Nanobody substitutions against a Hydrogenophaga VOC family protein

Target, a VOC family protein from Hydrogenophaga (possibly one domain of it): MAITKLRLAYHVHDDVAALSAFYEKALGFEYLFQDADRWLEMKVGDARFALASRAEAAEACRGPVLVFDSDDLEADADAIRRHGGEVTGQRDMGAHGRTLTARDPSGTVFQLFARPKGRHPT

Starting nanobody, numbered sequentially along the chain: QVQLQESGGGLVQAGGSLRLSCAASGTTVSSYPFGWYRQAPGKEREFVATISSDGSTRYADSVKGRFTISRDNAKNTVYLQMNSLKPEDTAVYYCAVFNGGYGLPEYWGQGTQVTVSS

Structure prediction before any mutation:
């Protein structure tokens, strides 16, 4: 059972390319790639920041979503529940990994991410 | 295991053209975003062009109108057509695939040198 790193943060907006222009031009974030109209990822130093469409984002999200790496989603889900949190969903993306969506005791949404088996860690 | 092999680099005079190729294995060029990036000596690696899984493209301002990214799904290969080359295009060109998002590490090729003489 361990959260091993802050994987990234993402902000939700239906026009990811338009919002990316603000972060790129005003704040100097480095564009990395875009996948259709659903996901655009940038670098900020060693960190990653992304923009996700409403359809791609965690349900019921109202603000930025923090995503943490988990090396045992089931153990972390149990710990979340034991400490006043709520697990609200899971998504199995096959070769892309798995996500778990949760709320902390204040109601703030966050996600856990498990890397696909056999993928190189970094 | 994902592997990317770039080819097509070389020495060319200013105003000339080159086409770079990125042959992919262990991944599929129609299913994931791919991109070309370049690094000149003493500089940080910079974005050149990307092609999304849906085929949409984006270019750095410095190459827009001169470079074209494309793919051939049957050959599982991504291309960078570079026209009207300038000395400032001199760099090692890298291909990358973004195999999942969520800040997962991308996969990079070994790079191919492009040198544009004035």
């Amino acid at each position: 059972m361990a959260i091993t790193k802050l994987r990234l943060a993402y902000h939700v907006h239906d026009d990811v390319a338009a919002l990316s222009a603000f972060y790129e031009k005003a704040l100097g974030f480095e564009y990395l790639f875009q996948d259709a109209d659903r996901w655009l990822e940038m670098k900020v130093g060693d960190a990653r920041f992304a923009l996700a469409s409403r359809a791609e984002a965690a349900e019921a999200c109202r603000g930025p979503v923090l995503v943490f790496d988990s090396d045992d989603l089931e153990a972390d889900a149990d710990a979340i529940r034991r400490h006043g949190g709520e697990v609200t969903g899971q998504r199995d993306m096959g070769a892309h990994g798995r996500t778990l969506t949760a709320r902390d005791p204040s109601g703030t949404v966050f996600q856990l991410f498990a890397r696909p088996k056999g993928r190189h860690p970094t | 295991q994902v592997q990317l092999q770039e080819s097509g680099g070389g020495l060319v005079q200013a105003g000339g053209s080159l086409r770079l190729s990125c042959a992919a294995s262990g991944t599929t060029v129609s299913s994931y975003p791919f991109g070309w990036y370049r690094q000149a000596p003493g500089k940080e690696r910079e974005f050149v062009a990307t092609i999304s899984s849906d085929g949409s493209t984006r270019y750095a301002d410095s190459v827009k109108g001169r470079f074209t990214i494309s793919r051939d799904n049957a050959k599982n290969t991504v291309y960078l057509q570079m026209n009207s080359l300038k000395p400032e295009d001199t760099a090692v060109y890298y291909c990358a695939v973004f195999n999942g998002g969520y800040g997962l590490p991308e996969y990079w090729g070994q790079g191919t040198q492009v040198t544009v003489s004035s």

All structures and binding effects here are computed predictions, and none has been measured.

Design 1. If the binder undergoes P33Y, its complex with the target is predicted to form less readily. Pro33 in CDR1 rests against the target's Phe33 and Asp35. Tyrosine may be too bulky there, but the model finds no reliable placement for this variant. The starting sequence remains the working design.

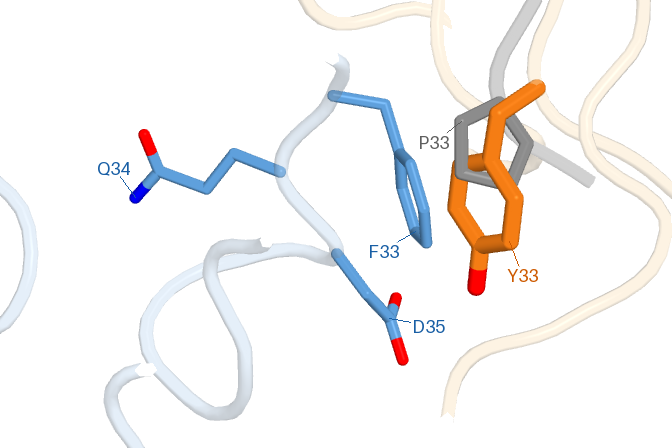
P33Y beside target Phe33, Gln34 and Asp35, with the old side chain gray, the new one orange and target residues blue. The close-ups each come from a single predicted structure, whose polar contacts are dashed; the text follows the consensus of the predictions, so the two can differ.

Design 2. Carrying P33V, T50V and D54E, the binder is expected to bind worse than the working design. In CDR2, Thr50 hydrogen-bonds to target Tyr31, which valine cannot do, and Asp54 lies against target Ala36. The new pose is too uncertain to read, so blame cannot be divided among the three.

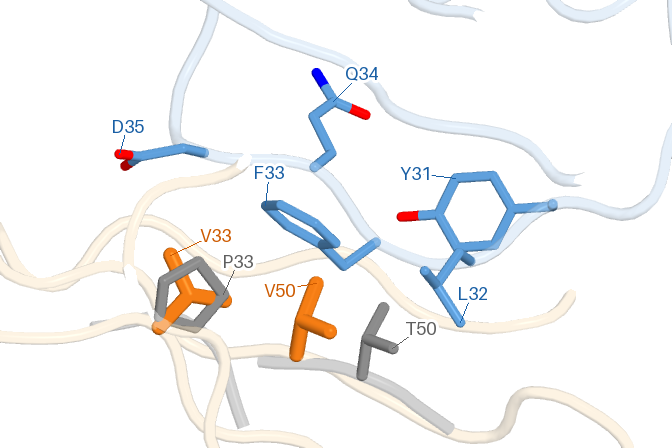
P33V and T50V along target residues Tyr31 to Asp35.

Design 3. If we introduce Y102M and Y107R, we see steady predicted binding, and neither is kept. Tyr102 in CDR3 covers the target's Leu8, Trp39, Met93, Thr99 and Phe113. Methionine keeps Trp39 and reaches Val67 and Gln111, suggesting that a flexible nonpolar chain can also serve this patch. Binder position 107 makes no lasting contact either way.

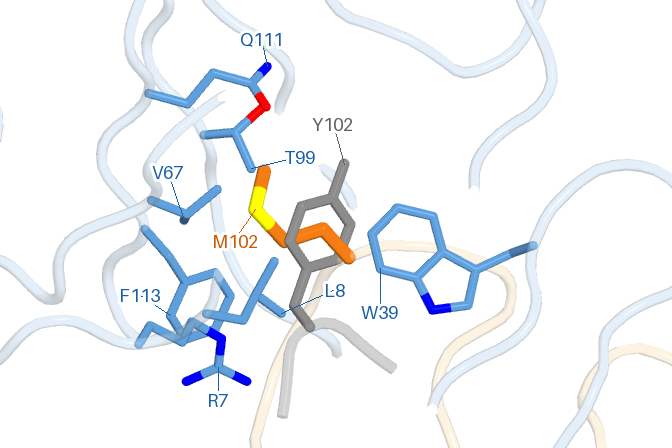
Y102M among target Leu8, Trp39, Val67 and Phe113.

Design 4. With G103Y, the modelled complex forms more readily. Gly103 in CDR3 offers only backbone hydrogen bonds, to target Arg7 and Glu41. Tyrosine gives these up, lays its ring against the target's Val67, Met93, Thr99 and Phe113, and hydrogen-bonds to Gln111. Covering that largely nonpolar pocket probably explains the gain. The binder's Tyr102 moves over to target Phe33, Asp35, Arg38 and Glu56, still touching Trp39. This becomes the working design.

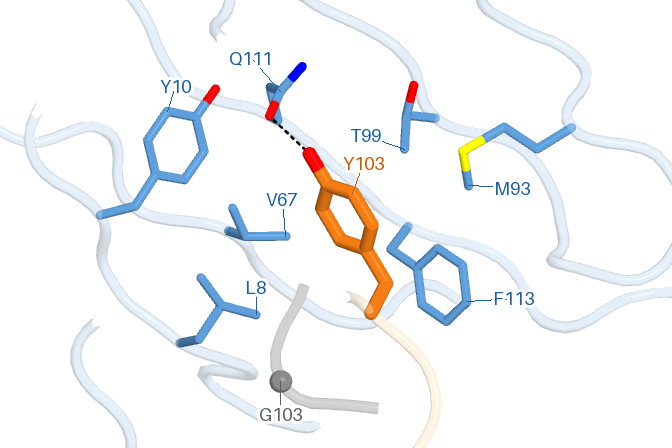
G103Y with target Val67, Met93, Thr99, Gln111 and Phe113, the old binder overlaid on the new pose.

Design 5. Carrying F98L, Y103W and L104I, all in CDR3, the binder is predicted to bind far worse than the working design. Leu98 keeps target Phe33 but loses Leu32. Trp103 touches more of the pocket without the hydrogen bond to target Gln111, and Ile104 leaves target Phe113, Arg115 and Pro116. The pose shifts, so the larger ring may come at the expense of fit elsewhere, though no single cause is isolated.

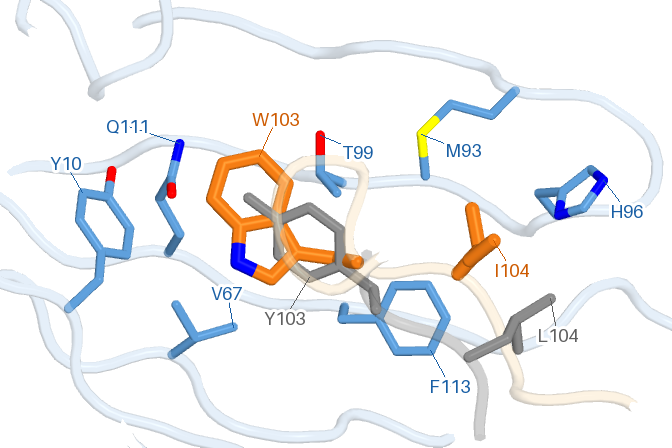
Y103W and L104I near target Tyr10, Val67, His96 and Phe113.

Design 6. If we introduce R58I and P105D, predicted binding holds about level, and the working design stays. In CDR2, Ile58 loses arginine's salt bridge to target Glu24 but keeps Tyr31 and adds Gln34. In CDR3, Pro105 touches target Arg7, whereas Asp105 hydrogen-bonds to His96 in a shifted pose. A loss and a gain may be cancelling.

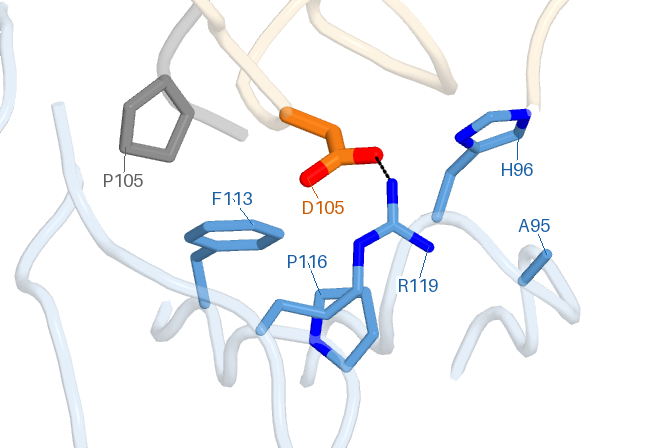
P105D near target His96, Pro116 and Arg119, the old binder overlaid on the new pose.

Design 7. If the binder undergoes Y102D and Y107V, the complex is expected to form less readily. Asp102 gives up tyrosine's packing on target Phe33 and Trp39 and its hydrogen bonds to Asp35 and Arg38. It finds a salt bridge with target Arg91 but sits near the like-charged Glu56, plausibly a poor exchange. Tyr107 only grazes the target, and valine makes no stable contact.

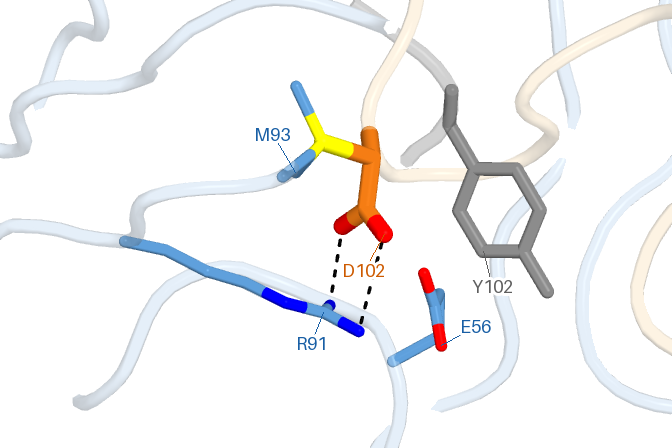
Y102D near target Glu56, Arg91 and Met93, the old binder overlaid on the new pose.

Design 8. Carrying S52T and G100N, the binder does far worse than the working design in predicted binding. Ser52 in CDR2 hydrogen-bonds to target Asp35 and the backbone of Ala36, while Gly100 in CDR3 just brushes His96. An added methyl could crowd the first site, or losing glycine could strain the loop, but there is no trustworthy pose to test either idea.

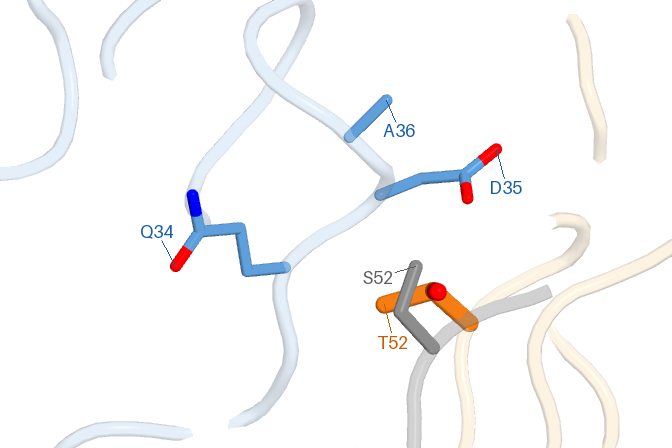
S52T beside target Gln34, Asp35 and Ala36.

Design 9. If we introduce G101P, the prediction is looser binding. Gly101 in CDR3 hardly meets target Met93 and His96, while proline packs against Trp39 and Glu56. However, the pose moves, and the binder's Tyr102 loses target Asp35 while its Asn99 loses a backbone hydrogen bond to His96. Proline's rigid backbone may not suit these neighbours.

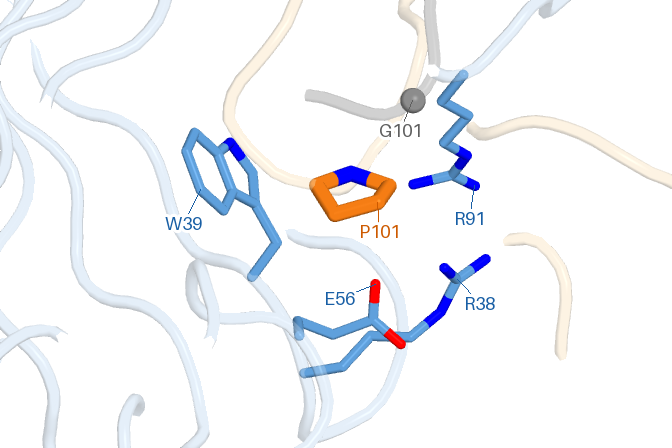
G101P near target Arg38, Trp39 and Glu56, the old binder overlaid on the new pose.

Design 10. With Y102L, the complex is predicted to form less readily. Leucine packs on target Tyr10 and Trp39 but has no hydroxyl for Asp35 and Arg38. As the pose shifts, the binder's Tyr103 also loses target Val67 and Gln111, so the cost in this loop may be spread over both positions.

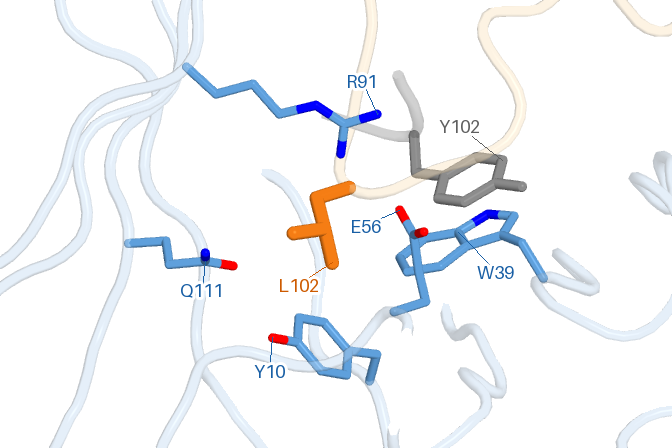
Y102L near target Tyr10, Trp39 and Gln111, the old binder overlaid on the new pose.

Design 11. Carrying G101P, Y103S and L104T, the binder is modelled to bind far worse than the working design. Pro101 touches target Trp39 and Met93. Ser103 leaves the pocket to hydrogen-bond with target Arg7, Glu41 and Arg48, and Thr104 keeps only Phe113 of leucine's partners, adding Arg7. The new polar contacts apparently do not repay the lost packing, and CDR2 also loses hydrogen bonds to target Asp35.

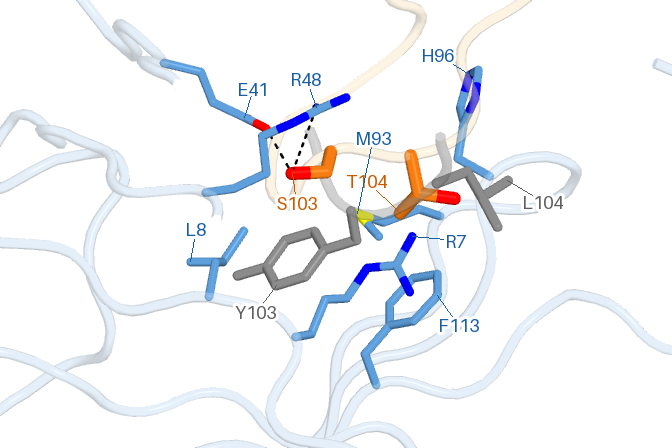
Y103S and L104T near target Arg7, Glu41, Arg48 and Phe113.

Design 12. If we introduce F98L and L104E, we see much looser computed binding. Leu98 again falls short of target Leu32. Glu104 trades leucine's packing on target His96, Phe113, Arg115 and Pro116 for salt bridges with Arg7 and Arg48, close to the repelling Glu41. Either substitution could be responsible, but new salt bridges evidently guarantee nothing.

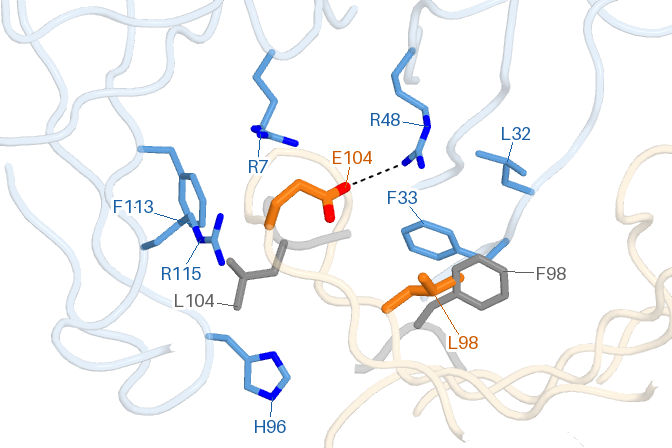
L104E and F98L with target Arg7, Leu32, Phe33 and Arg48.

Design 13. If the binder undergoes R58I alone, the complex is predicted to form far less readily. Isoleucine packs on target Tyr31 and Gln34, but the Glu24 salt bridge goes, the pose shifts, and the binder's Ser52 and Tyr102 lose hydrogen bonds to target Asp35. Design 6 differs only by P105D, which suggests that Asp105 compensates there.

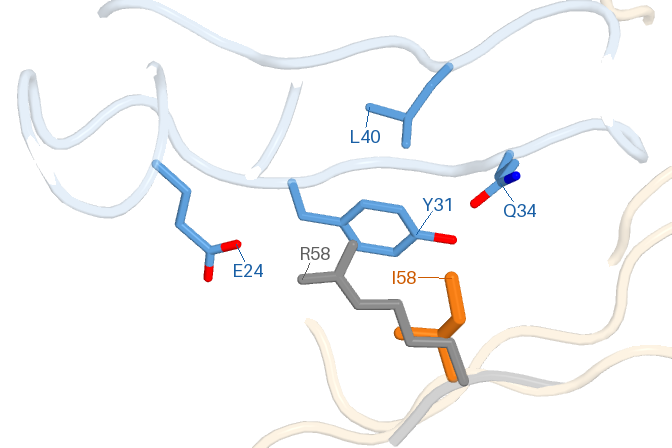
R58I beside target Glu24, Tyr31 and Gln34.

Design 14. Carrying Y32F, S53G and Y103E, the binder is expected to bind far worse than the working design. In CDR1, Phe32 still packs on target His96 but cannot hydrogen-bond to it. In CDR2, Gly53 loses both of serine's hydrogen bonds to target Asp35. Glu103 abandons the pocket for a salt bridge with target Arg7, near the like-charged Glu41. Three anchors change together, and each may contribute.

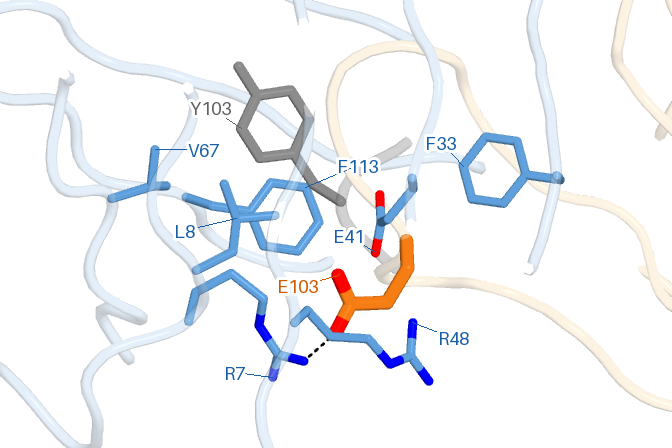
Y103E near target Arg7, Glu41, Val67 and Phe113.

Design 15. If we introduce P33I, the model gives much looser binding. Isoleucine touches target Phe33 and Asp35 just as proline does, yet the pose shifts and the binder's Ser52 loses its hydrogen bonds to target Asp35 and Ala36. Proline's compact ring may be what lets CDR2 seat properly, which would also fit design 1.

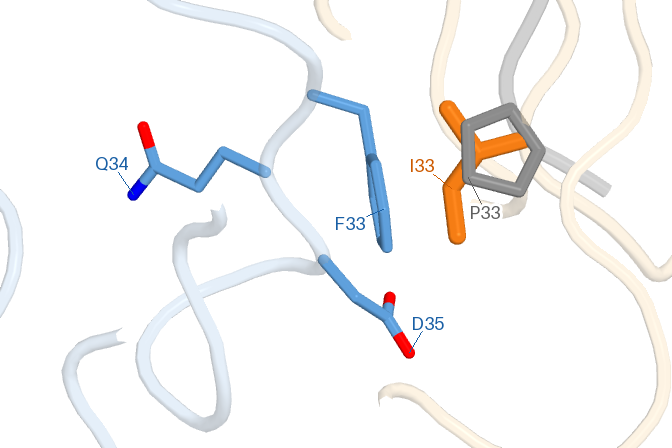
P33I beside target Phe33, Gln34 and Asp35.

Design 16. With F98M and Y102F, the modelled complex forms far less readily. Met98, like leucine, keeps target Phe33 and loses Leu32. Phe102 lacks the hydroxyl that tyrosine offers target Asp35 and Arg38, and in the shifted pose it only skims the surface. The two effects cannot be separated, but even conservative substitutions can apparently unseat this loop.

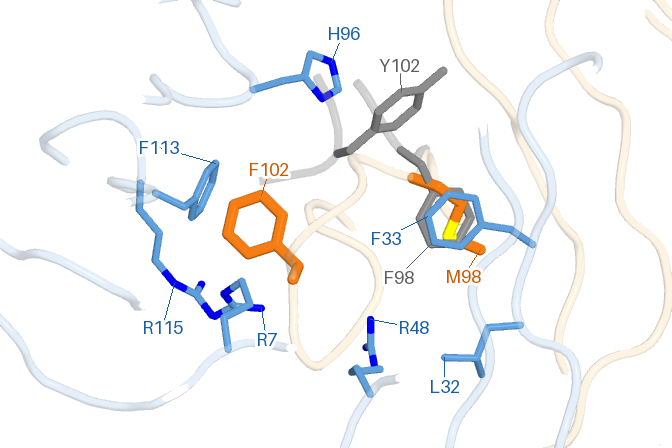
Y102F and F98M with target Arg7, Leu32, Phe33 and Phe113, the old binder overlaid on the new pose.

Design 17. Carrying P33N, R58K and L104I, the binder is predicted to bind far worse than the working design. These alter the residues facing target Phe33, Glu24 and Phe113, respectively. No dependable pose emerges, so contacts cannot explain the result, although replacing the binder's Pro33 fits the earlier losses.

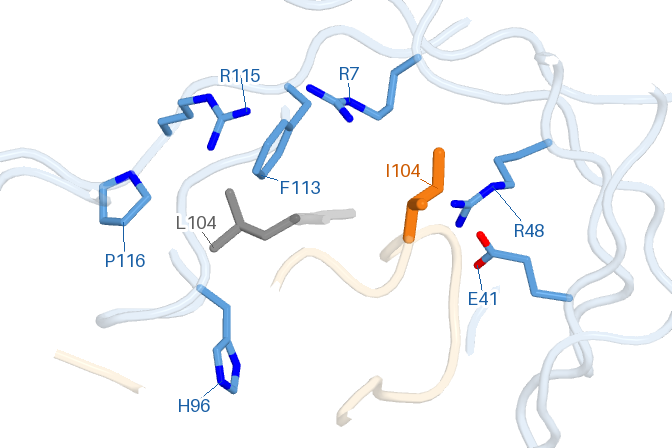
L104I near target His96, Phe113, Arg115 and Pro116, the variant overlaid on the earlier design's pose.

Design 18. If we introduce G101P, Y102L and P105D, we see tighter predicted binding, and this becomes the working design. CDR3 rearranges. Pro101 now packs on the target's Met93, Gly97, Arg98, Thr99 and Phe113, and Leu102 on Tyr10, Trp39, Val67 and Thr99, while Tyr103 moves from Val67 to Phe33. Asp105 hydrogen-bonds to target His96 and forms a salt bridge with Arg119. G101P and Y102L each hurt alone, so the gain probably depends on the combination, with two nonpolar residues sharing the pocket and aspartate securing its edge.

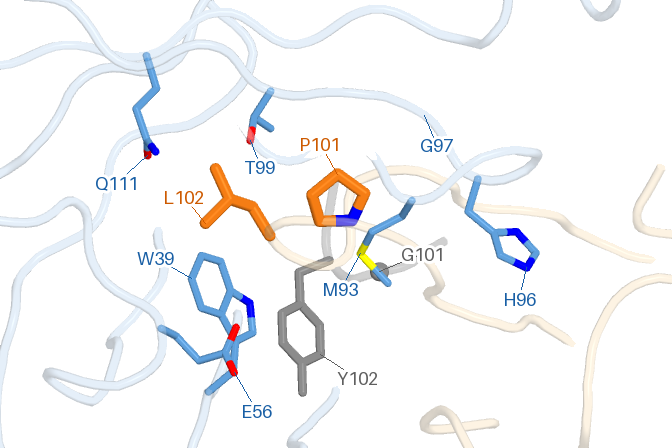
Y102L and G101P among target Trp39, Met93, Gly97 and Thr99.

Design 19. If the binder undergoes R58I and N99A, the complex is expected to form more readily, and both are kept. Ile58 again exchanges the salt bridge with target Glu24 for packing on Gln34, retaining Tyr31. Ala99 in CDR3 touches target His96 as asparagine does, and the binder's Thr27 and Tyr32 gain a hydrogen bond and packing there, respectively. The smaller side chain may let CDR1 approach, and Asp105 may again make Ile58 tolerable, but neither substitution is tested alone in this background.

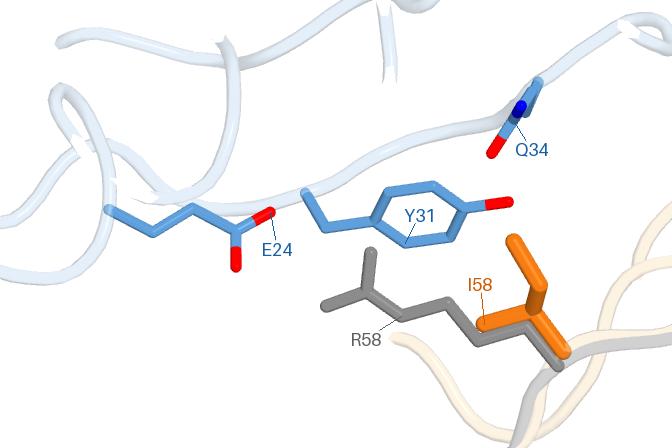
R58I with target Glu24, Tyr31 and Gln34.

Design 19 is the best overall, combining R58I, N99A, G101P, Y102L, G103Y and P105D. It has a confidently modelled interface and is predicted to bind far better than the start.

Its sequence: QVQLQESGGGLVQAGGSLRLSCAASGTTVSSYPFGWYRQAPGKEREFVATISSDGSTIYADSVKGRFTISRDNAKNTVYLQMNSLKPEDTAVYYCAVFAGPLYLDEYWGQGTQVTVSS

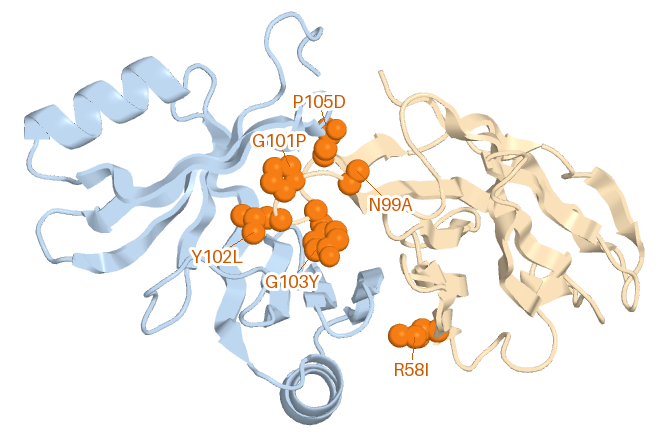
The whole final complex, with the target pale blue, the binder pale orange and side chains that differ from the start as orange spheres.

The predictions favor nonpolar side chains in the target's pocket around Trp39, Val67, Met93, Thr99 and Phe113. The binder's Pro101 and Leu102 fill it together, with Leu104 alongside on target Arg7, Leu8 and Phe113. Tyr103 ends up where Tyr102 sits in design 4, against target Phe33 and Trp39 and hydrogen-bonded to Asp35, so that spot appears to want a ring with a hydroxyl.

Along the target's Tyr31 to Ala36, the models favor keeping the binder's compact Pro33, aromatic Phe98 and small hydrogen-bonding Thr50, Ser52 and Ser53, although of these only Pro33 is tested alone. Around target His96, they favor a small residue at binder position 99 and an aspartate at 105 that also reaches target Arg119. Isoleucine at 58 fares acceptably only in designs that contain Asp105.

The predictions argue against replacing Pro33, loosening CDR2's hold on target Asp35, or trading the packing at binder positions 102 to 104 for acidic or small polar residues, even when those make new salt bridges or hydrogen bonds. They also favor judging CDR3 substitutions in combination, since each residue's partners change with its neighbours.